Student: The target is a TerB family tellurite resistance protein from Ignavibacteriota: MELTYKDKSEFLRGFLTLIRKDGAICNYERKMALIIGRHFGFAEDFCIEALDTLLENEYISEAPPVFSNREVARYFISETYNILEQIHELSLAELKWLDSVSQANHIDRRNFPFLLQLSENY

The starting nanobody, numbered sequentially along its chain, is: QVQLVESGGGLVQAGGSLRLSCAASRSSDRIILMGWYRQAPGKQRELVADILPFGVTNYADSVKGRFTIARDNAKNTAYLQMNSLKPEDTAVYYCNAELLEVLDGSLWGQGTQVTVSS

Tutor: Every structure and outcome here is computed, and none is measured.

Student: The first step is L52Y with V56R in CDR2. Both original residues touch target His39, and Val56 also meets Phe40 and Tyr75. Would you expect this to destabilise the complex?

Tutor: Yes, severely, and no reliable pose is predicted. The larger side chains may crowd the area around His39, though either could be responsible. The start remains the working design.

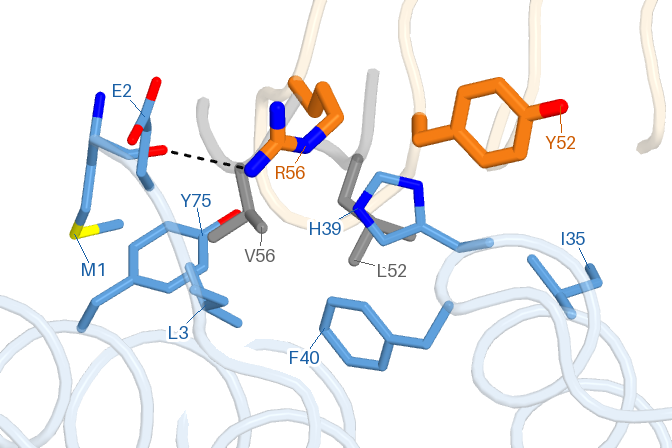
L52Y and V56R near target His39, Phe40 and Tyr75, with old side chains gray, new ones orange and target residues blue. In every panel, a dashed line is a polar contact in that particular model; the text follows the consensus of the predictions, so the two can differ.

Student: Arg30 in CDR1 rests on target Gln86 and hydrogen-bonds to its backbone. How does R30L bind by comparison?

Tutor: About the same, by prediction, so it isn't kept. Leucine still lies against Gln86, suggesting the lost hydrogen bond matters little.

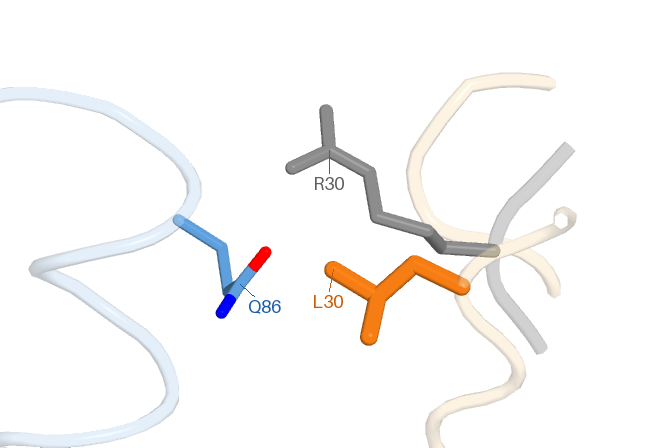
R30L beside target Gln86.

Student: Does R30T, at the same Gln86 contact, improve binding?

Tutor: No, predicted binding is on a par, and Arg30 stays. Threonine both touches and hydrogen-bonds to Gln86. This position seems tolerant.

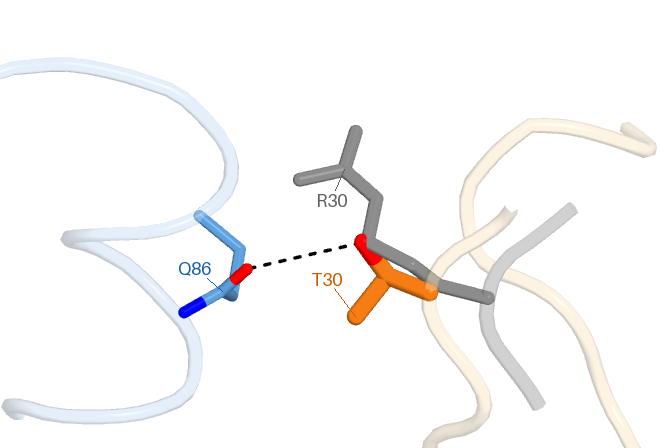
R30T beside target Gln86.

Student: What's the verdict on F54N, T57H and L100F? Phe54 contacts target Glu79 and Asn82, Thr57 grazes Met1 and His39, and CDR3's Leu100 sits against Tyr28, Met32 and Ile87.

Tutor: Strongly unfavorable, with no dependable pose computed. Losing the ring at 54 or crowding position 100 could explain it, but the effects can't be separated.

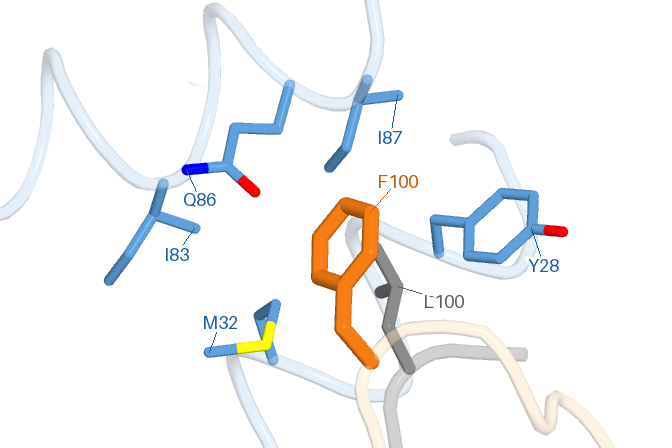
L100F among target Tyr28, Met32 and Ile87.

Student: Would I regret ordering F54Y alone? Besides its packing, Phe54 has a backbone hydrogen bond to target Glu79.

Tutor: Not really; expected binding is essentially unchanged. Tyrosine keeps those contacts and adds target Ser78, while binder Gly55 and Val56 gain backbone bonds to Glu79. The additions bring no evident benefit, and Phe54 stays.

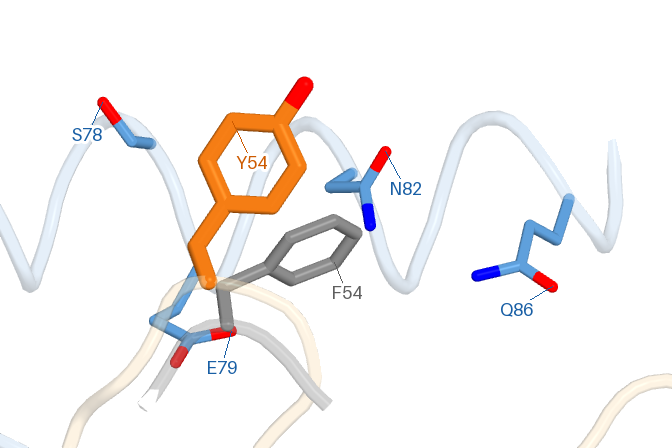
F54Y near target Ser78, Glu79 and Asn82.

Student: Asp50 hydrogen-bonds to target His39, and Leu103 lies on Asn27, Tyr28 and Lys31. Would D50E with L103W destabilise the complex?

Tutor: Yes, probably by a lot, and the predicted placement becomes uncertain. Both replacements are larger and may overfill their sites.

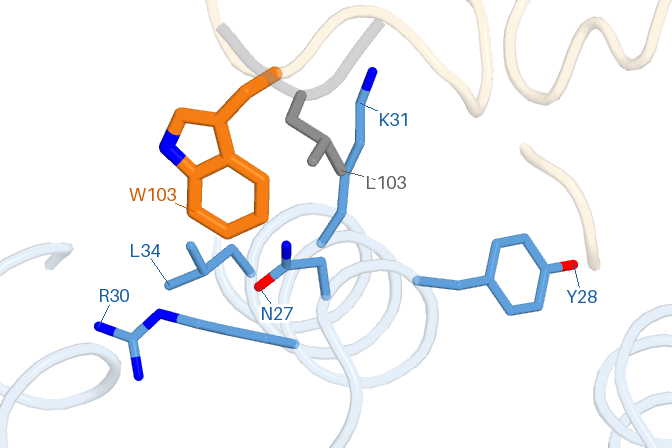
L103W near target Asn27, Tyr28 and Lys31.

Student: Glu101 in CDR3 only brushes target Tyr28. How does E101F compare with the working design?

Tutor: It is predicted to bind more tightly and becomes the working design. The ring settles against target Tyr28, Gln86 and Ile87. Covering this largely nonpolar patch, which suits a carboxylate poorly, likely outweighs losses elsewhere, including binder Phe54's backbone bond to Glu79.

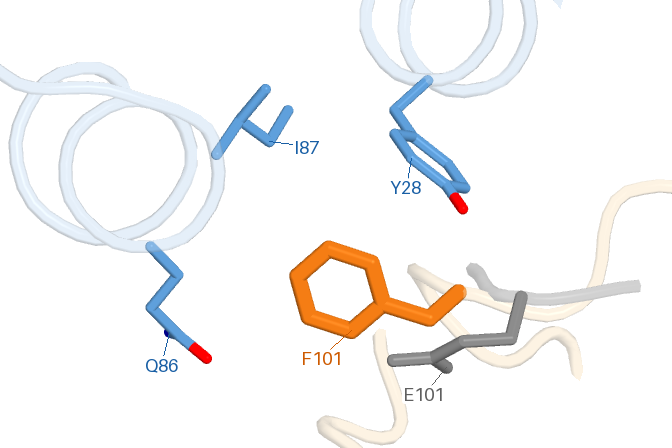
E101F with target Tyr28, Gln86 and Ile87.

Student: Val56 now touches target Met1, Leu3, His39, Phe40 and Tyr75. Does V56D improve binding?

Tutor: No, predicted binding declines sharply, leaving no trustworthy pose. In this design, aspartate would probably bury a charge among mostly nonpolar neighbours.

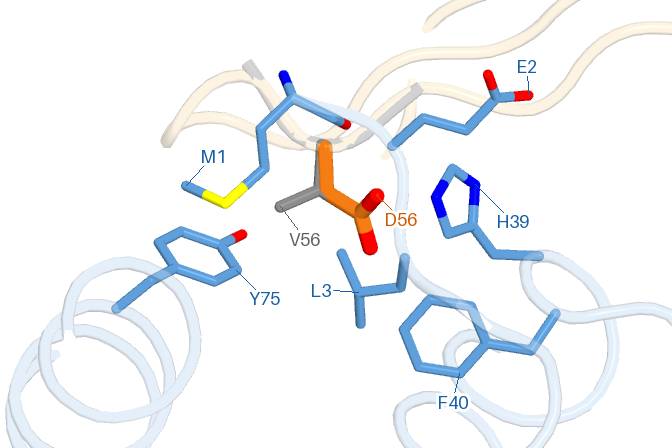
V56D laid onto the earlier pose, near target Leu3, His39, Phe40 and Tyr75.

Student: What's the verdict on R30M, I32M and P53W? Arg30 currently touches target Gln86 and forms a salt bridge with Glu79, Ile32 meets target Met32, and Pro53 rests on Glu79.

Tutor: Favorable: predicted binding is stronger, and all three carry forward. Binder Met30 keeps the Gln86 contact, and binder Met32 adds target Ile35. Trp53 covers target Ile36 and Ile83 and hydrogen-bonds to Glu79, a plausible use of its broad ring and NH, though no mutation is isolated. Meanwhile, binder Phe54 reaches Phe11, and Val56 leaves Phe40 and Tyr75.

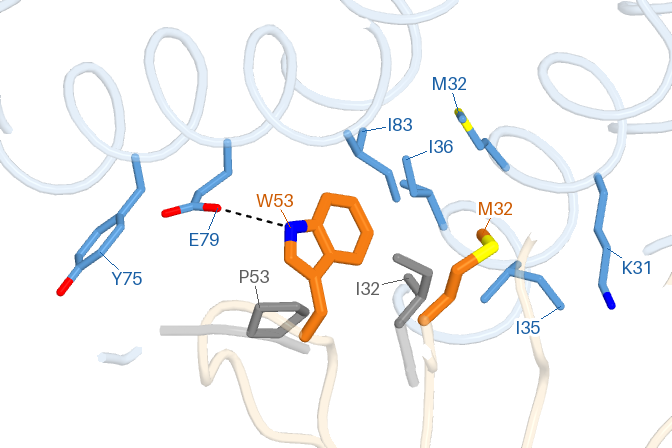
I32M and P53W near target Met32, Ile35, Ile36, Glu79 and Ile83.

Student: Would I regret ordering M32I with V56D? Binder Met32 touches target Met32 and Ile35, while Val56 touches Leu3 and bonds to His39 through its backbone.

Tutor: No, predicted binding improves, giving a new working design. The restored Ile32 also reaches target Lys31, and Asp56 adds another hydrogen bond to His39. Aspartate may fit this time because position 56 has moved away from the target's aromatic rings, although the gain belongs to the pair.

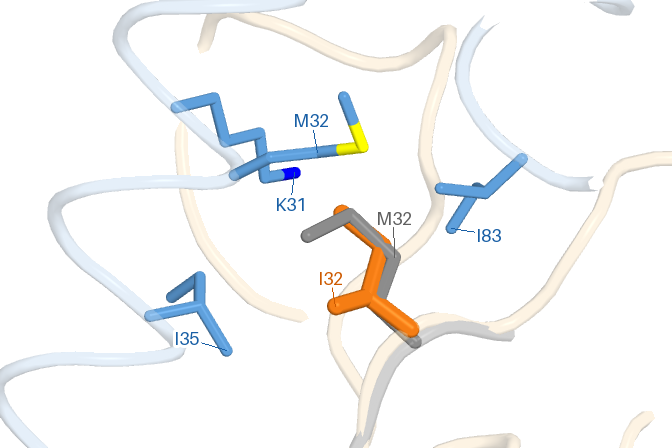
M32I against target Lys31, Met32 and Ile35.

Student: Asp50 still bonds to target His39, and Leu100 contacts Met32 and Ile87. Would D50E with L100G destabilise the complex?

Tutor: Yes, the model has it greatly destabilised. Glu50 retains the bond, but Gly100 scarcely reaches target Tyr28 and Met32, and binder Ile32 and Leu103 lose Lys31. Removing leucine's hydrophobic bulk is the likelier cause, though Glu50 may contribute.

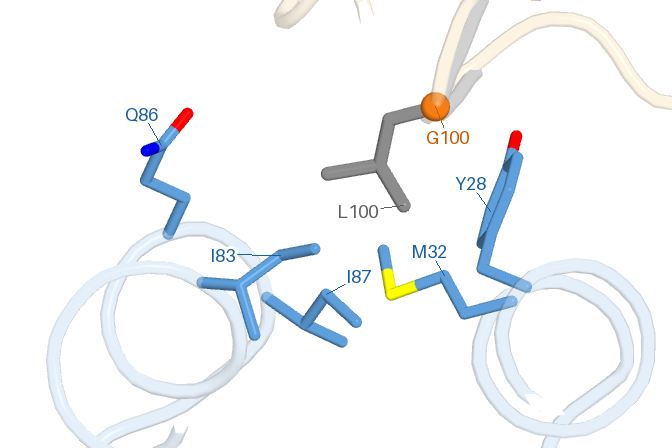
L100G near target Tyr28, Met32 and Ile87.

Student: Leu33 in CDR1 sits on target Ile35 and His39, and Phe101 on Tyr28, Gln86 and Ile87. How does L33V with F101A bind?

Tutor: Far more weakly, by prediction, and without a convincing pose. Both side chains shrink, which probably leaves gaps over nonpolar surface.

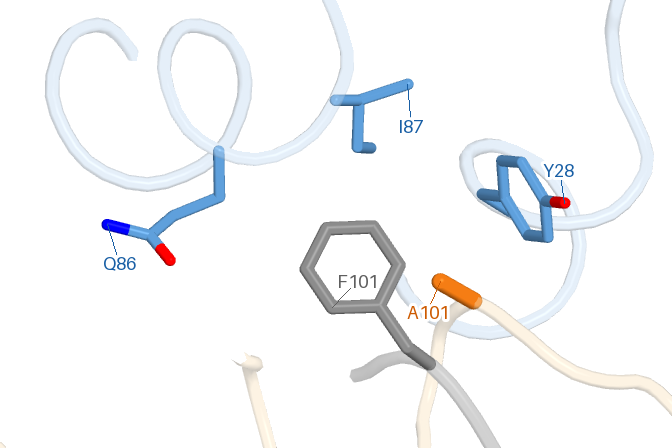
F101A near target Tyr28, Gln86 and Ile87.

Student: Does L52S with L100R improve binding? These leucines touch target His39 and the Met32–Ile87 patch, respectively.

Tutor: No, expected binding falls steeply, and the pose is unresolved. Serine offers less packing surface, and arginine brings charge to a greasy patch; either might be costly.

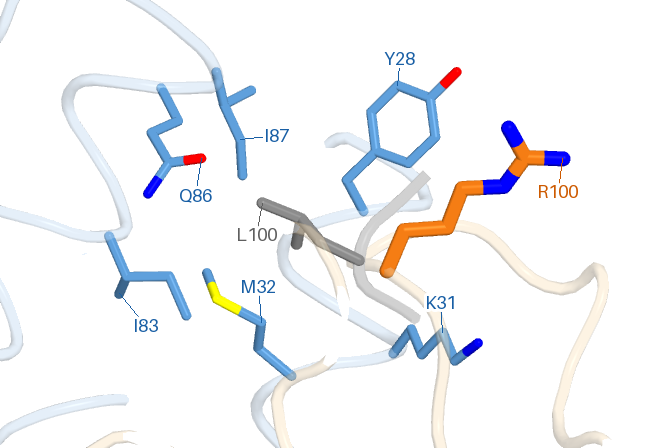
L100R laid onto the earlier pose, near target Met32, Ile83 and Ile87.

Student: What's the verdict on W53Q, F54V and F101W? Trp53 covers target Ile36, Glu79 and Ile83; Phe54 meets Met1, Phe11 and Glu79; and Phe101 lies on Tyr28, Gln86 and Ile87.

Tutor: Very unfavorable, with no secure placement predicted. CDR2 loses two aromatic rings while CDR3's grows, so this doesn't show whether Trp101 alone could fit.

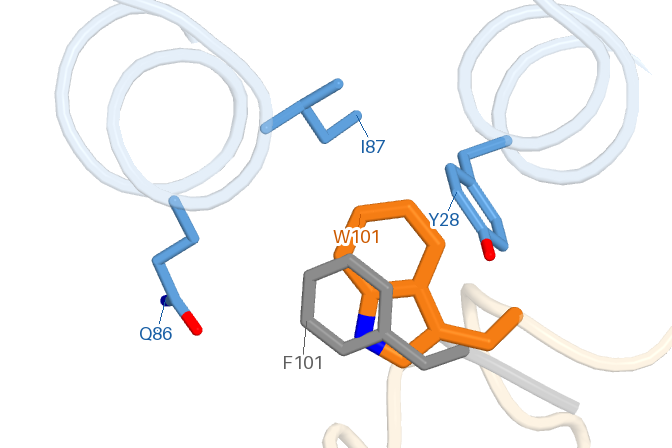
F101W laid onto the earlier pose, near target Tyr28, Gln86 and Ile87.

Student: Asn58 in CDR2 touches target His39 and hydrogen-bonds to its backbone. Would I regret ordering N58P?

Tutor: Probably; predicted binding gets much worse. Proline still touches His39, but the bond disappears, as does binder Leu103's contact with Lys31. Proline cannot donate a hydrogen bond and may also distort the strand.

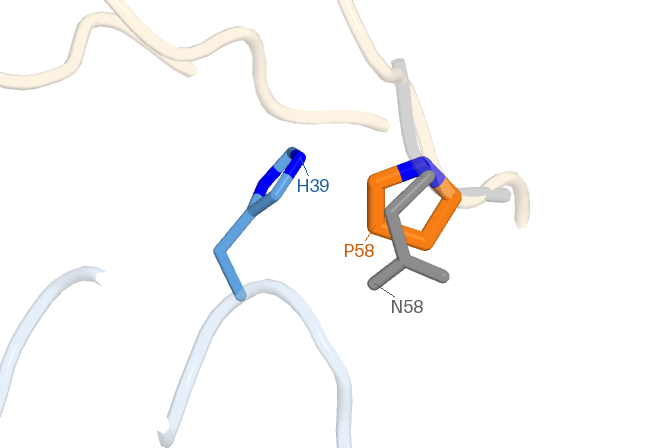
N58P beside target His39.

Student: Would W53K with D56Y destabilise the complex? Trp53 spans target Ile36, Glu79 and Ile83, while Asp56 touches Leu3 and bonds to His39.

Tutor: Yes, the computed loss is large. Lys53 finds no lasting contact, even with acidic Glu79. Tyr56 reaches target Met1, Leu3, Phe11, Phe40 and Tyr75 but keeps only the backbone bond to His39. Its wider packing apparently cannot make up for what is lost.

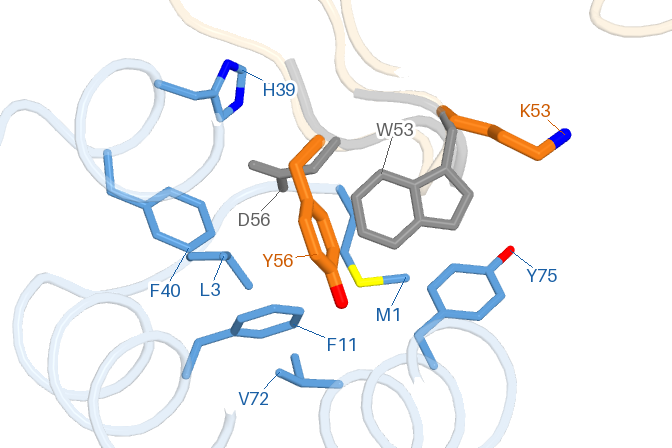
W53K and D56Y near target Leu3, Phe11, His39, Phe40 and Tyr75.

Student: How does the L52T, L100Y and L103P variant compare? Leu52 touches target His39, Leu100 touches Met32 and Ile87, and Leu103 touches Asn27, Tyr28 and Lys31.

Tutor: It is modelled as binding much more weakly, in no well-defined pose. Three packing leucines go at once, and proline may bend CDR3 away from the target.

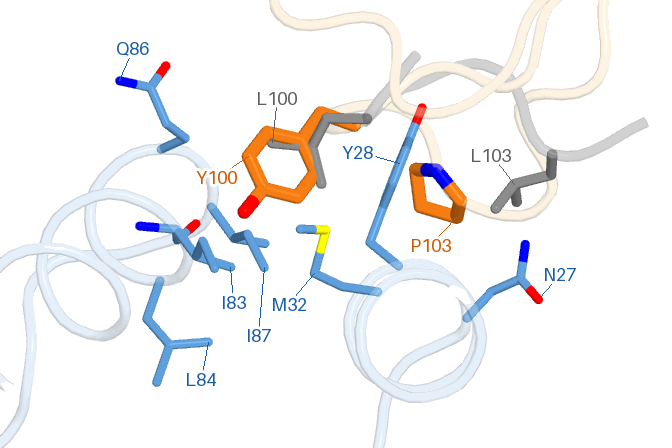
L100Y and L103P near target Asn27, Tyr28, Met32 and Ile87.

Student: Do I32Q, D50Y and E98Q improve binding? Ile32 lies on target Lys31, Met32 and Ile35, Asp50 bonds to His39, and CDR3's Glu98 forms salt bridges with Lys31 and Arg38.

Tutor: No, predicted binding drops heavily, with no credible pose. Possible causes are polarity at a hydrophobic contact, bulk beside His39 and loss of the charge those salt bridges need.

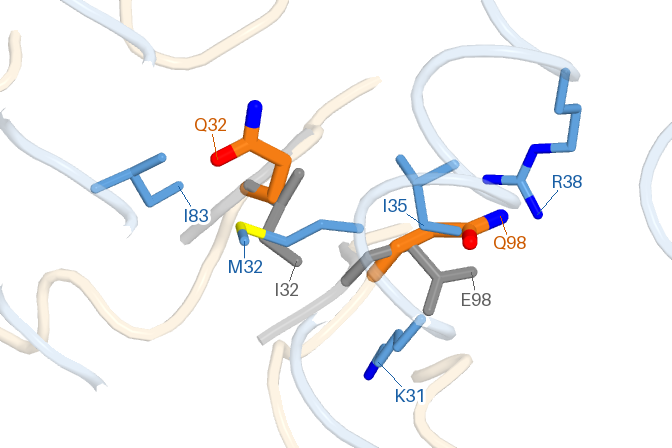
I32Q and E98Q laid onto the earlier pose, near target Lys31, Met32, Ile35 and Arg38.

Student: What's the verdict on F54Y in this working design, where Phe54 contacts target Met1, Phe11 and Glu79?

Tutor: Strongly unfavorable by prediction, and the pose is uncertain. The mutation was neutral earlier, when the ring lay by Asn82. Its present, more hydrophobic surroundings may not accommodate a hydroxyl.

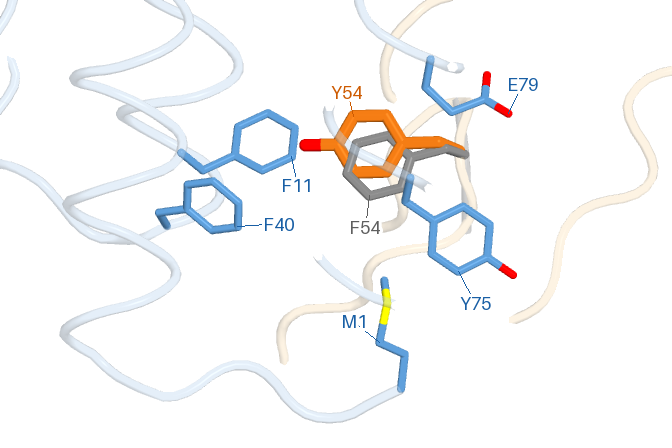
F54Y laid onto the earlier pose, near target Met1, Phe11 and Glu79.

Student: Which design is best overall?

Tutor: The one carrying R30M, P53W, V56D and E101F. It is predicted to bind far better than the start, with a confidently modelled interface: QVQLVESGGGLVQAGGSLRLSCAASRSSDMIILMGWYRQAPGKQRELVADILWFGDTNYADSVKGRFTIARDNAKNTAYLQMNSLKPEDTAVYYCNAELLFVLDGSLWGQGTQVTVSS

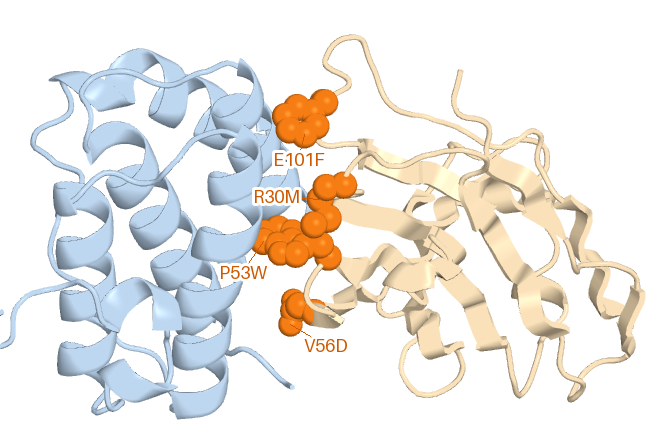
The final complex, with the target pale blue, the binder pale orange and side chains that differ from the start as orange spheres.

Student: What does this target want from a binder?

Tutor: The predictions favor hydrophobic cover for its helices. Binder Phe101 lies over target Tyr28 and Ile87, the clearest single gain. Trp53 covers Ile36 and Ile83 while bonding to Glu79, and Phe54 meets Phe11. Aliphatic side chains at binder positions 32, 33, 52, 100 and 103 complete the packing, though their support comes from combined mutations.

They also favor retaining the polar anchors: binder Asp50, Asp56 and Asn58 around target His39, and Glu98 between target Lys31 and Arg38. Binder position 30 appears flexible in what it accepts.

They argue against proline at 58, against shrinking the hydrophobic contacts and against burying charge among them. Aspartate at 56 and tyrosine at 54 fare differently in different designs, so each needs judging in its current surroundings.